Mutations in a nanobody modelled against the FAD assembly factor SdhE

The starting design was a 123-residue nanobody (VHH) that had no reliably predicted position on its target, the FAD assembly factor SdhE. All structures and outcomes described here were computed, and none was measured at the bench.

Target sequence: MDRDTRLKRLRFRAWHRGTKEADLLVGGYFDQLAAGWSDAEIDWFETLLEEQDVDIMAWALGSQPVPPQWQGPMMDRLRQLDYIPVEK

Starting nanobody sequence: EVQLVESGGGLVQPGRSLTLSCAASGFSIRFALMGWYRQAPGKQRELVAAIQLDRTKYADSVKGRFTISRDNAKNSIYLQMNSLRPEDTALYYCAKAEGVTDDLGVVGDAAYWGQGTQVTVSS

Residues are numbered sequentially along each chain, not by an antibody scheme. Each mutant was made from, and compared with, the best design up to that point, called the reference.

D102L, in the nanobody's CDR3 loop, was predicted to be neutral. Exchanging an acidic side chain for a hydrophobic one left the placement on SdhE uncertain, and the starting design remained the reference.

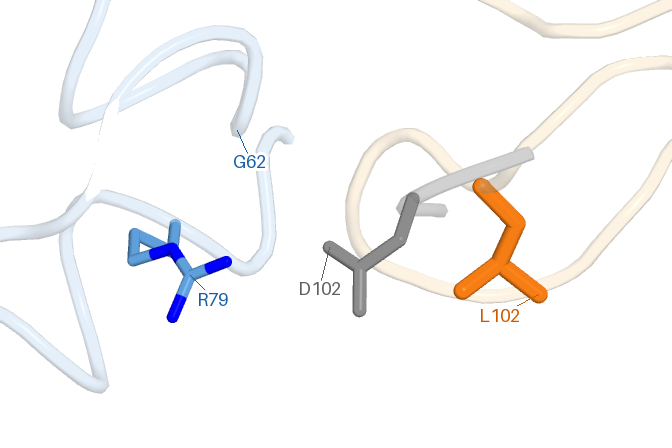
D102L is shown with target G62 and R79, with the old side chain in gray, the new one in orange and target residues in blue. Dashes in these pictures mark polar contacts in a single prediction; the description keeps to bonds found in a majority of the models.

The CDR1 mutant R30K was predicted to bind worse. Lysine kept the positive charge but offered fewer hydrogen-bond donors than arginine. With neither design reliably placed, no contact explained the loss.

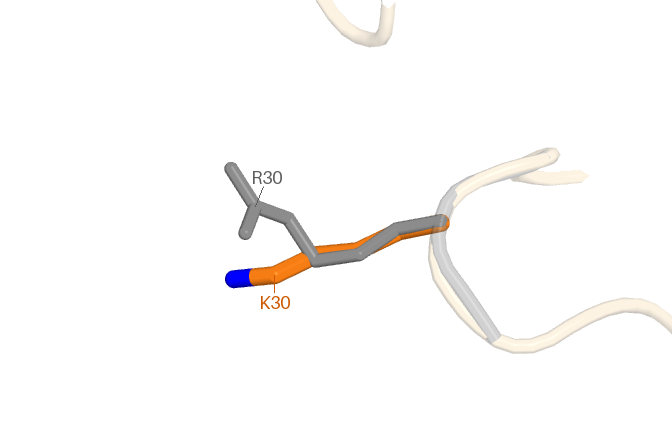
R30K is shown with the old binder laid onto the new pose and no target residue near enough to draw.

Combining F27L and F31S in CDR1 with L53M in CDR2 was predicted to diminish binding. Losing two aromatic rings may have removed useful hydrophobic surface, but the complex remained ill-defined and the mutations could not be separated.

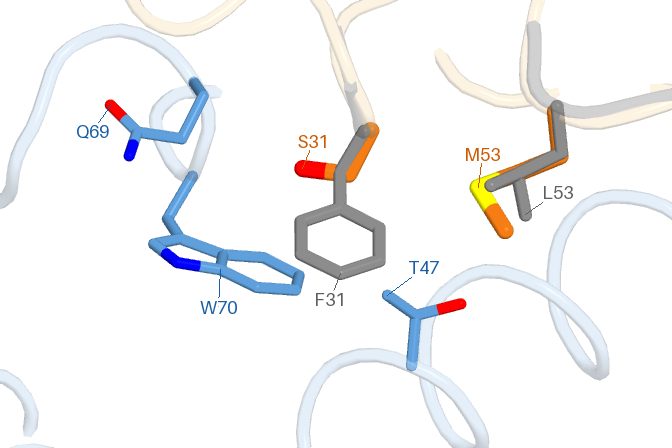
F31S and L53M are shown with target T47, Q69 and W70, the old binder laid onto the new pose.

S28F in CDR1, together with V100T and D102P in CDR3, was predicted to be deleterious. The mutations added a bulky ring, made a small hydrophobic side chain polar and constrained the backbone with proline. Again there were no dependable contacts to interpret.

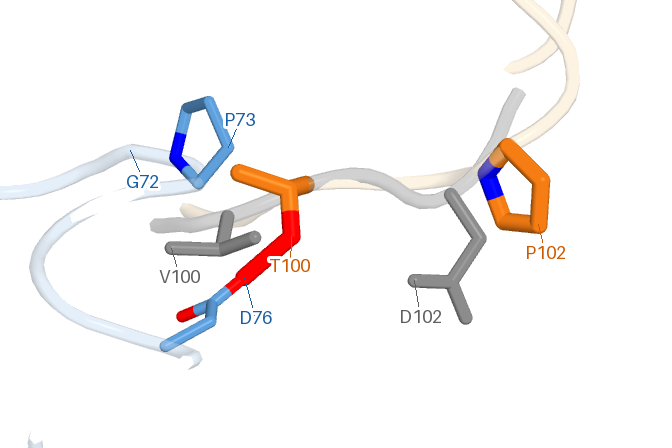
V100T and D102P are shown with target G72, P73 and D76, the old binder laid onto the new pose.

The mutant carrying L53E in CDR2 and E98Q and T101S in CDR3 was predicted to bind better, and it became the reference. The nanobody now took up a defined position, with its F31 and V100 against a largely hydrophobic surface around target L61 and L81. The mutated residues lay at the margins: E53 grazed target L61, Q98 grazed target Q80, and S101 had no consistent partner. Such light contacts did not explain the gain. One possibility was that removing the charge at position 98 eased the approach to a target loop carrying the acidic D82.

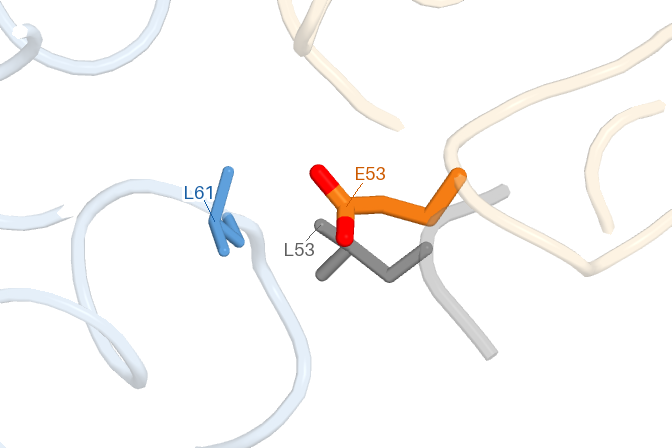
L53E is shown with target L61.

V100L in CDR3 was predicted to diminish binding. The valine had rested against target L61, R79 and L81, whereas the mutant could not be placed with confidence. Leucine is also hydrophobic, but it is longer and branches farther from the backbone, which suggested that the site was selective for size and shape.

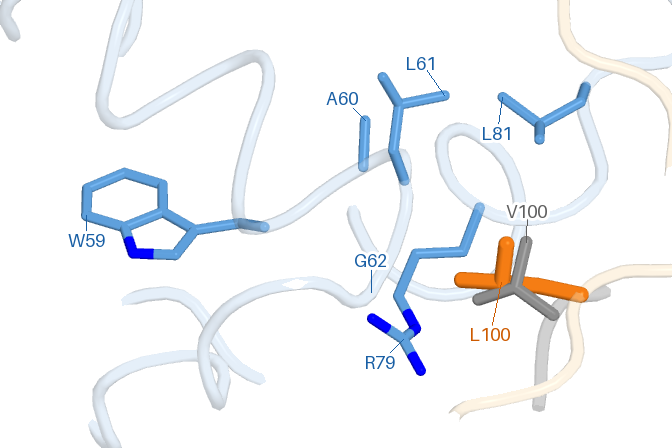
V100L is shown with target W59, A60, L61, G62, R79 and L81.

The CDR1 mutation F31I was predicted to be severely damaging. In the reference, the phenyl ring lay among target E21, L25, M57, L61, L81 and I84, where helices and a loop formed a mostly nonpolar patch. With isoleucine, the defined binding mode disappeared. Hydrophobicity alone was apparently insufficient, and a broad, flat ring probably spanned these residues in a way that a smaller branched chain could not.

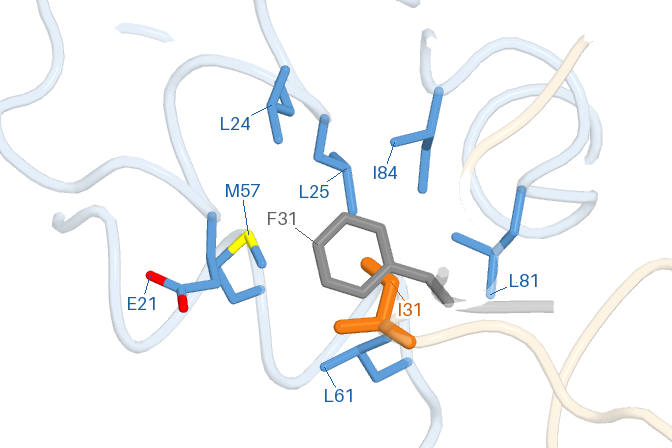
F31I is shown with target E21, L24, L25, M57, L61, L81 and I84.

With Q52V in CDR2, the nanobody was predicted to bind worse. The glutamine had only brushed target L61 and L81, yet its replacement left the placement uncertain. Those contacts explained little, although the reach or polar amide of glutamine may have mattered.

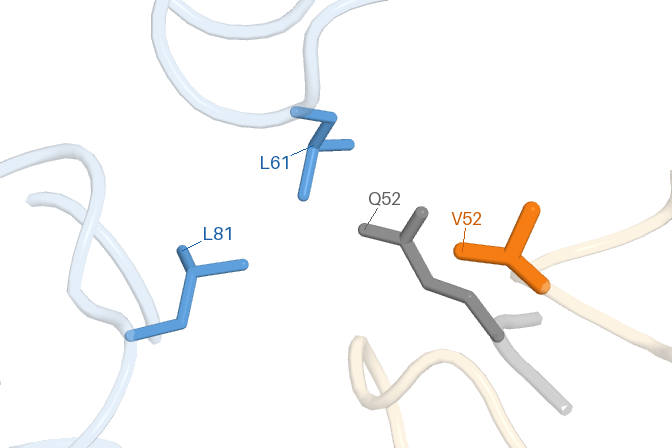
Q52V is shown with target L61 and L81.

E53L in CDR2 and Q98A in CDR3 were together predicted to boost binding. The restored leucine settled against target L61, which the glutamate had only skimmed, while A98 kept a marginal contact with target Q80. Pairing two leucines was a plausible source of the gain, although the smaller side chain at position 98 may also have contributed. This mutant became the reference, differing from the start by E98A and T101S.

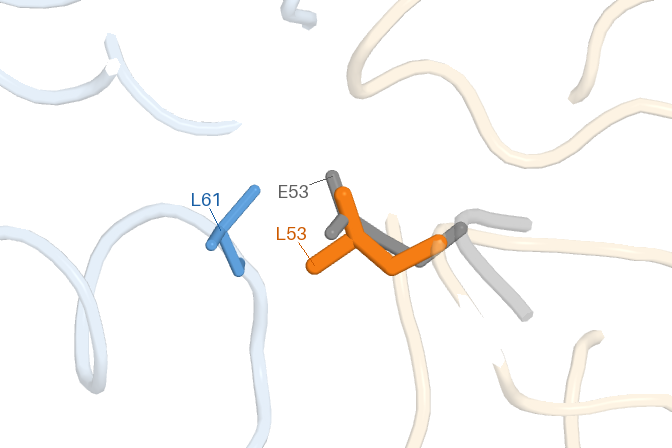
E53L is shown with target L61.

F27S, L53Q and D102L, one in each CDR, were jointly predicted to be deleterious. F27 had lain against target D82, but serine made only glancing contact with D82 and V86. Q53 likewise retained little of the leucine's contact with target L61, and position 102 stayed at the edge of target G62. Elsewhere, nanobody F31 lost its packing with target L81, and nanobody K96 lost a hydrogen bond to the backbone of target Q80. The loosening thus appeared to spread beyond the mutated sites.

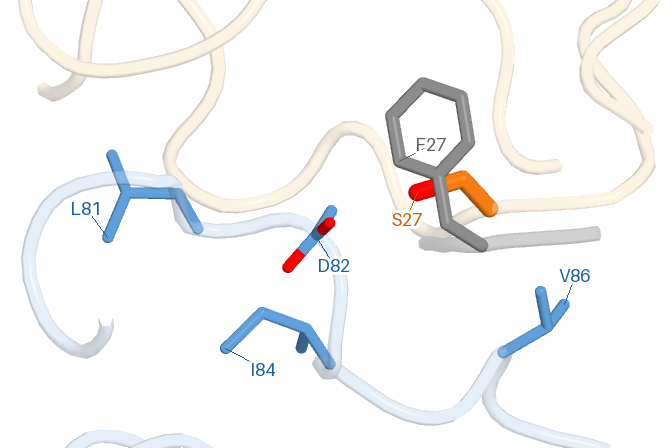
F27S is shown with target L81, D82, I84 and V86.

The mutant combining F27M and R30W in CDR1 with S101G in CDR3 was predicted to bind far worse, and it had no well-defined position. In the reference, F27 met target D82, and R30 formed a salt bridge with target E87 despite lying near the like-charged target K20. Tryptophan could not supply that ion pair. S101 had no regular partner, but glycine may have made the loop more flexible. Any of the three mutations could have contributed.

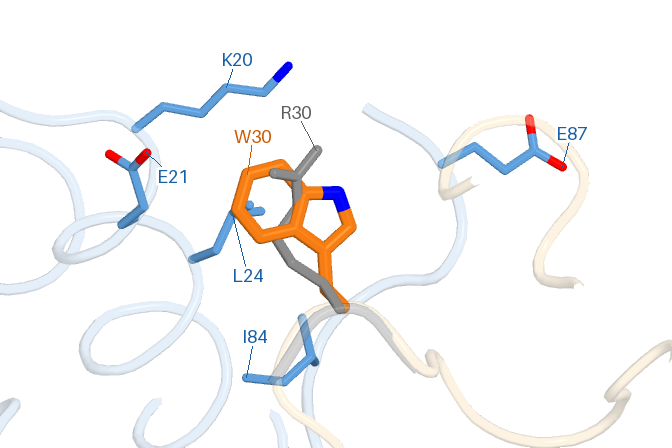
R30W is shown with target K20, E21, L24, I84 and E87.

R30I and F31R in CDR1, with K96L in CDR3, were predicted to diminish binding sharply. No reliable arrangement remained. The mutations removed the salt bridge to target E87, put a charge where the ring had met the nonpolar patch, and eliminated a lysine that had bonded to the target Q80 backbone and leaned on target D82. Given the F31I result, loss of the ring was a likely contributor.

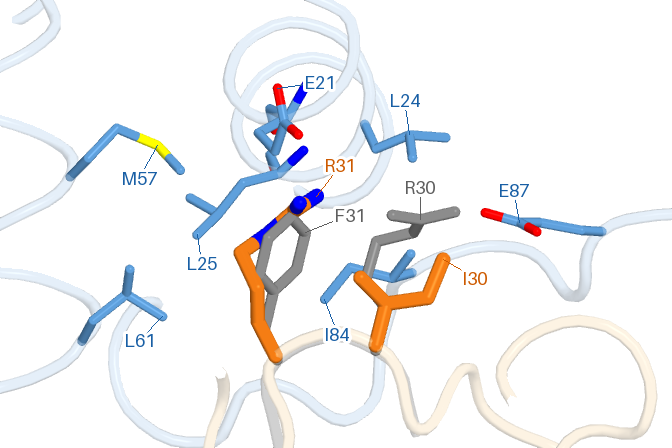
F31R and R30I are shown with target E21, L24, L25, M57, L61, I84 and E87, the mutant laid onto the earlier design's pose.

The CDR3 pair A98T and S101T was predicted to be damaging. T98 lost the faint contact with target Q80, and T101 just reached target G62. Larger changes arose in CDR1. Although R30 gained a salt bridge with target E21, F27 and F31 lost their packing with target D82 and L81, respectively, and S28 lost its backbone hydrogen bond with target I84. The branched threonines may have shifted how the nanobody sat. Still, this mutant had a defined position and differed from the start only at residue 98, suggesting that the original glutamate had hindered docking.

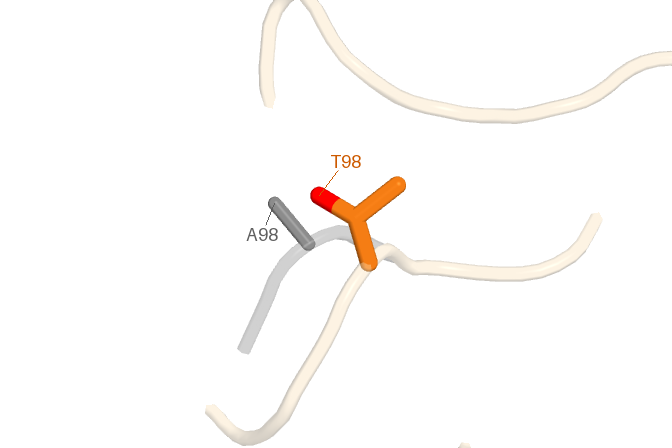
A98T is shown with no target residue near enough to draw.

With A98S and V100L in CDR3, the nanobody was predicted to bind much worse. A98 had been at the fringe of target Q80, and V100 had fitted against target L61, G62 and R79; the mutant had no dependable placement. The result agreed with the earlier loss from V100L alone, though the serine may have added to it.

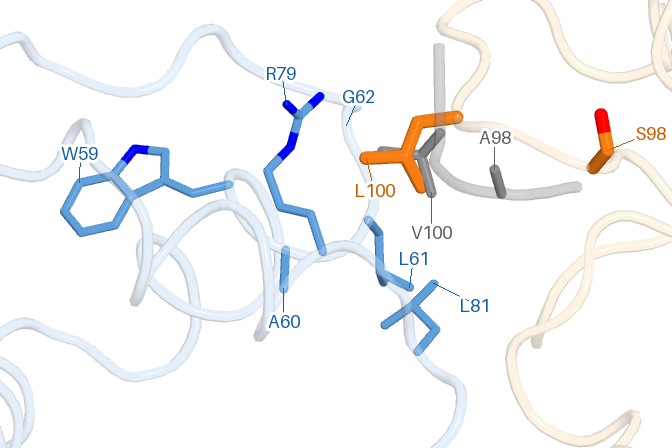
V100L and A98S are shown with target W59, A60, L61, G62, R79 and L81.

V100Y alone was predicted to be strongly deleterious. The valine's contacts with target L61, G62 and R79 gave way to an unresolved complex. Both an aliphatic and an aromatic enlargement had now fared poorly, consistent with limited room at this position.

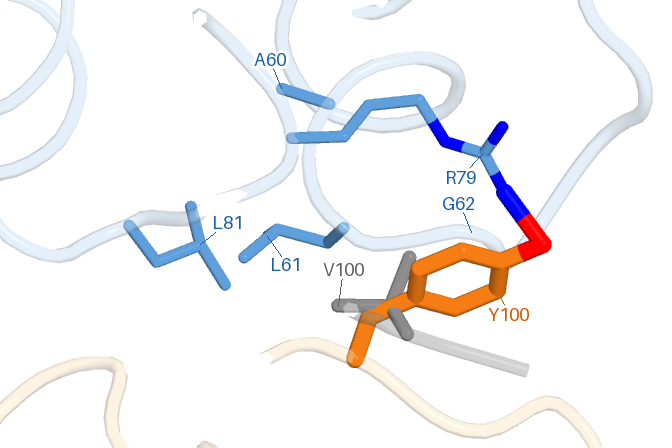
V100Y is shown with target A60, L61, G62, R79 and L81.

G99T in CDR3 was predicted to be beneficial and was carried forward into the reference. Like the glycine, the threonine only grazed target R79. Its neighbours, however, gained hydrogen bonds: one from the V100 backbone to target R79, and one between the backbones of D102 and target G62. Threonine allows fewer backbone conformations than glycine, so it probably acted by holding the loop in a shape suited to these bonds.

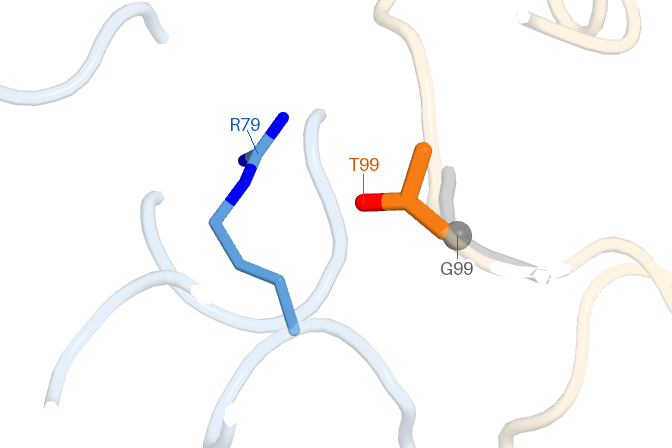
G99T is shown with target R79.

R55I in CDR2, combined with S101G and D102R in CDR3, was predicted to diminish binding greatly. Positions 55 and 101 lost their light contacts with target L61 and G62, respectively. R102 lacked the backbone bond to target G62 and merely skimmed that residue and target R79. In CDR1, R30 gained a salt bridge with target E21, but F27, S28 and F31 lost their respective interactions with target D82, I84 and L81. A more flexible loop, or a positive charge near target R79, may have unsettled the interface.

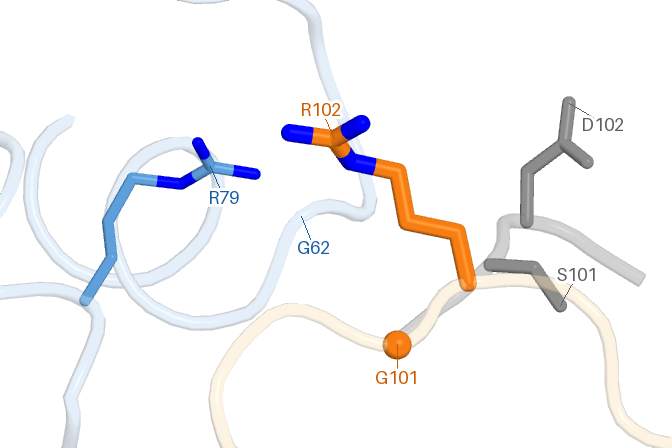
D102R and S101G are shown with target G62 and R79, the old binder laid onto the new pose.

The mutant with G26M in CDR1 and T99Q in CDR3 was predicted to bind worse. Methionine made a faint contact with target V86 where glycine had no steady one, and glutamine lost the faint contact with target R79. These small changes did not account for the result, but glutamine, unbranched near the backbone, may have supported the loop less well than threonine.

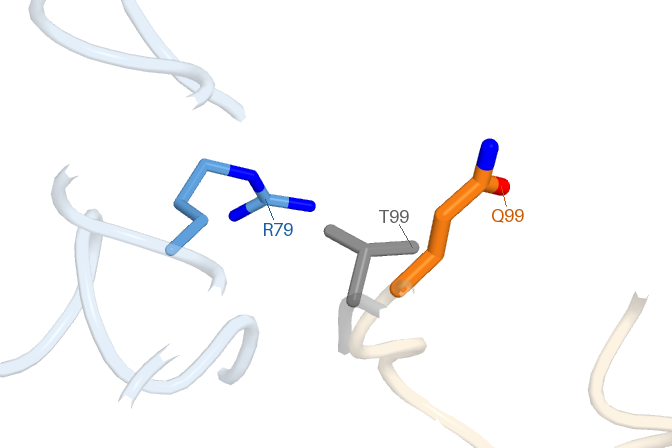
T99Q is shown with target R79.

F31H in CDR1 with D102T in CDR3 was predicted to be deleterious. Histidine kept most of the ring's contacts, losing target L24, and formed hydrogen bonds to the side chain and backbone of target E21. Nanobody R30 also gained packing and a salt bridge with that glutamate. T102 lay against target S63, but the backbone bond to target G62 was gone. The added polar contacts apparently did not offset a more polar ring among leucines, the lost backbone bond, or both.

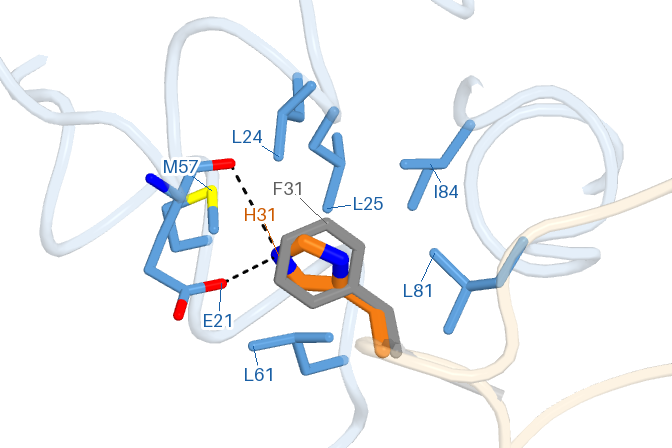
F31H is shown with target E21, L24, L25, M57, L61, L81 and I84.

The best design overall was the reference established by G99T, which differed from the start by E98A, G99T and T101S. It was predicted to bind far better than the starting design, although confidence in its modelled interface was only moderate.

Final nanobody sequence: EVQLVESGGGLVQPGRSLTLSCAASGFSIRFALMGWYRQAPGKQRELVAAIQLDRTKYADSVKGRFTISRDNAKNSIYLQMNSLRPEDTALYYCAKAATVSDDLGVVGDAAYWGQGTQVTVSS

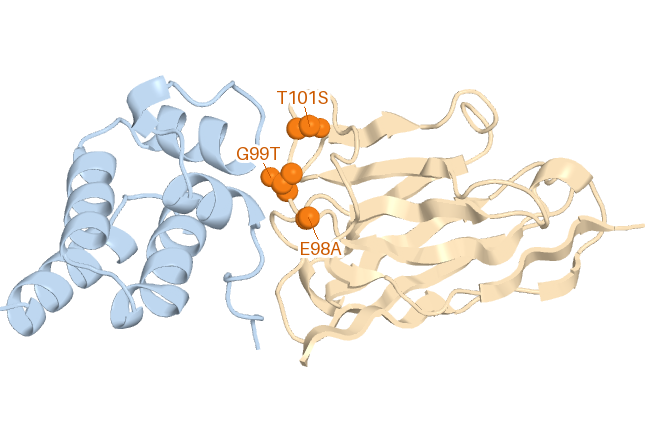
The whole final complex is shown with SdhE in pale blue, the nanobody in pale orange and the side chains that differ from the start as orange spheres.

Overall, the predictions favored a binder that covered the nonpolar surface around target L61 and L81 with closely fitting side chains. The clearest preferences were for phenylalanine at nanobody position 31, which also reached target E21, L24, L25 and I84, and for a compact valine at position 100, which also met target G62 and R79. Glutamine was preferred to valine at position 52 and bonded to the target L61 backbone in the final model. Combined mutations gave less direct support to L53 against target L61, F27 against target D82, R30 paired with target E87, and K96 bonded to the target Q80 backbone.

Around this core, the predictions favored a small, uncharged residue at nanobody position 98 and threonine at 99, with the loops set so that S28 and D102 could form backbone bonds with target I84 and G62. They disfavored enlarging V100, replacing F31 with an aliphatic or, less certainly, a polar side chain, and gaining polar contacts with target E21 at the expense of hydrophobic packing and backbone hydrogen bonds.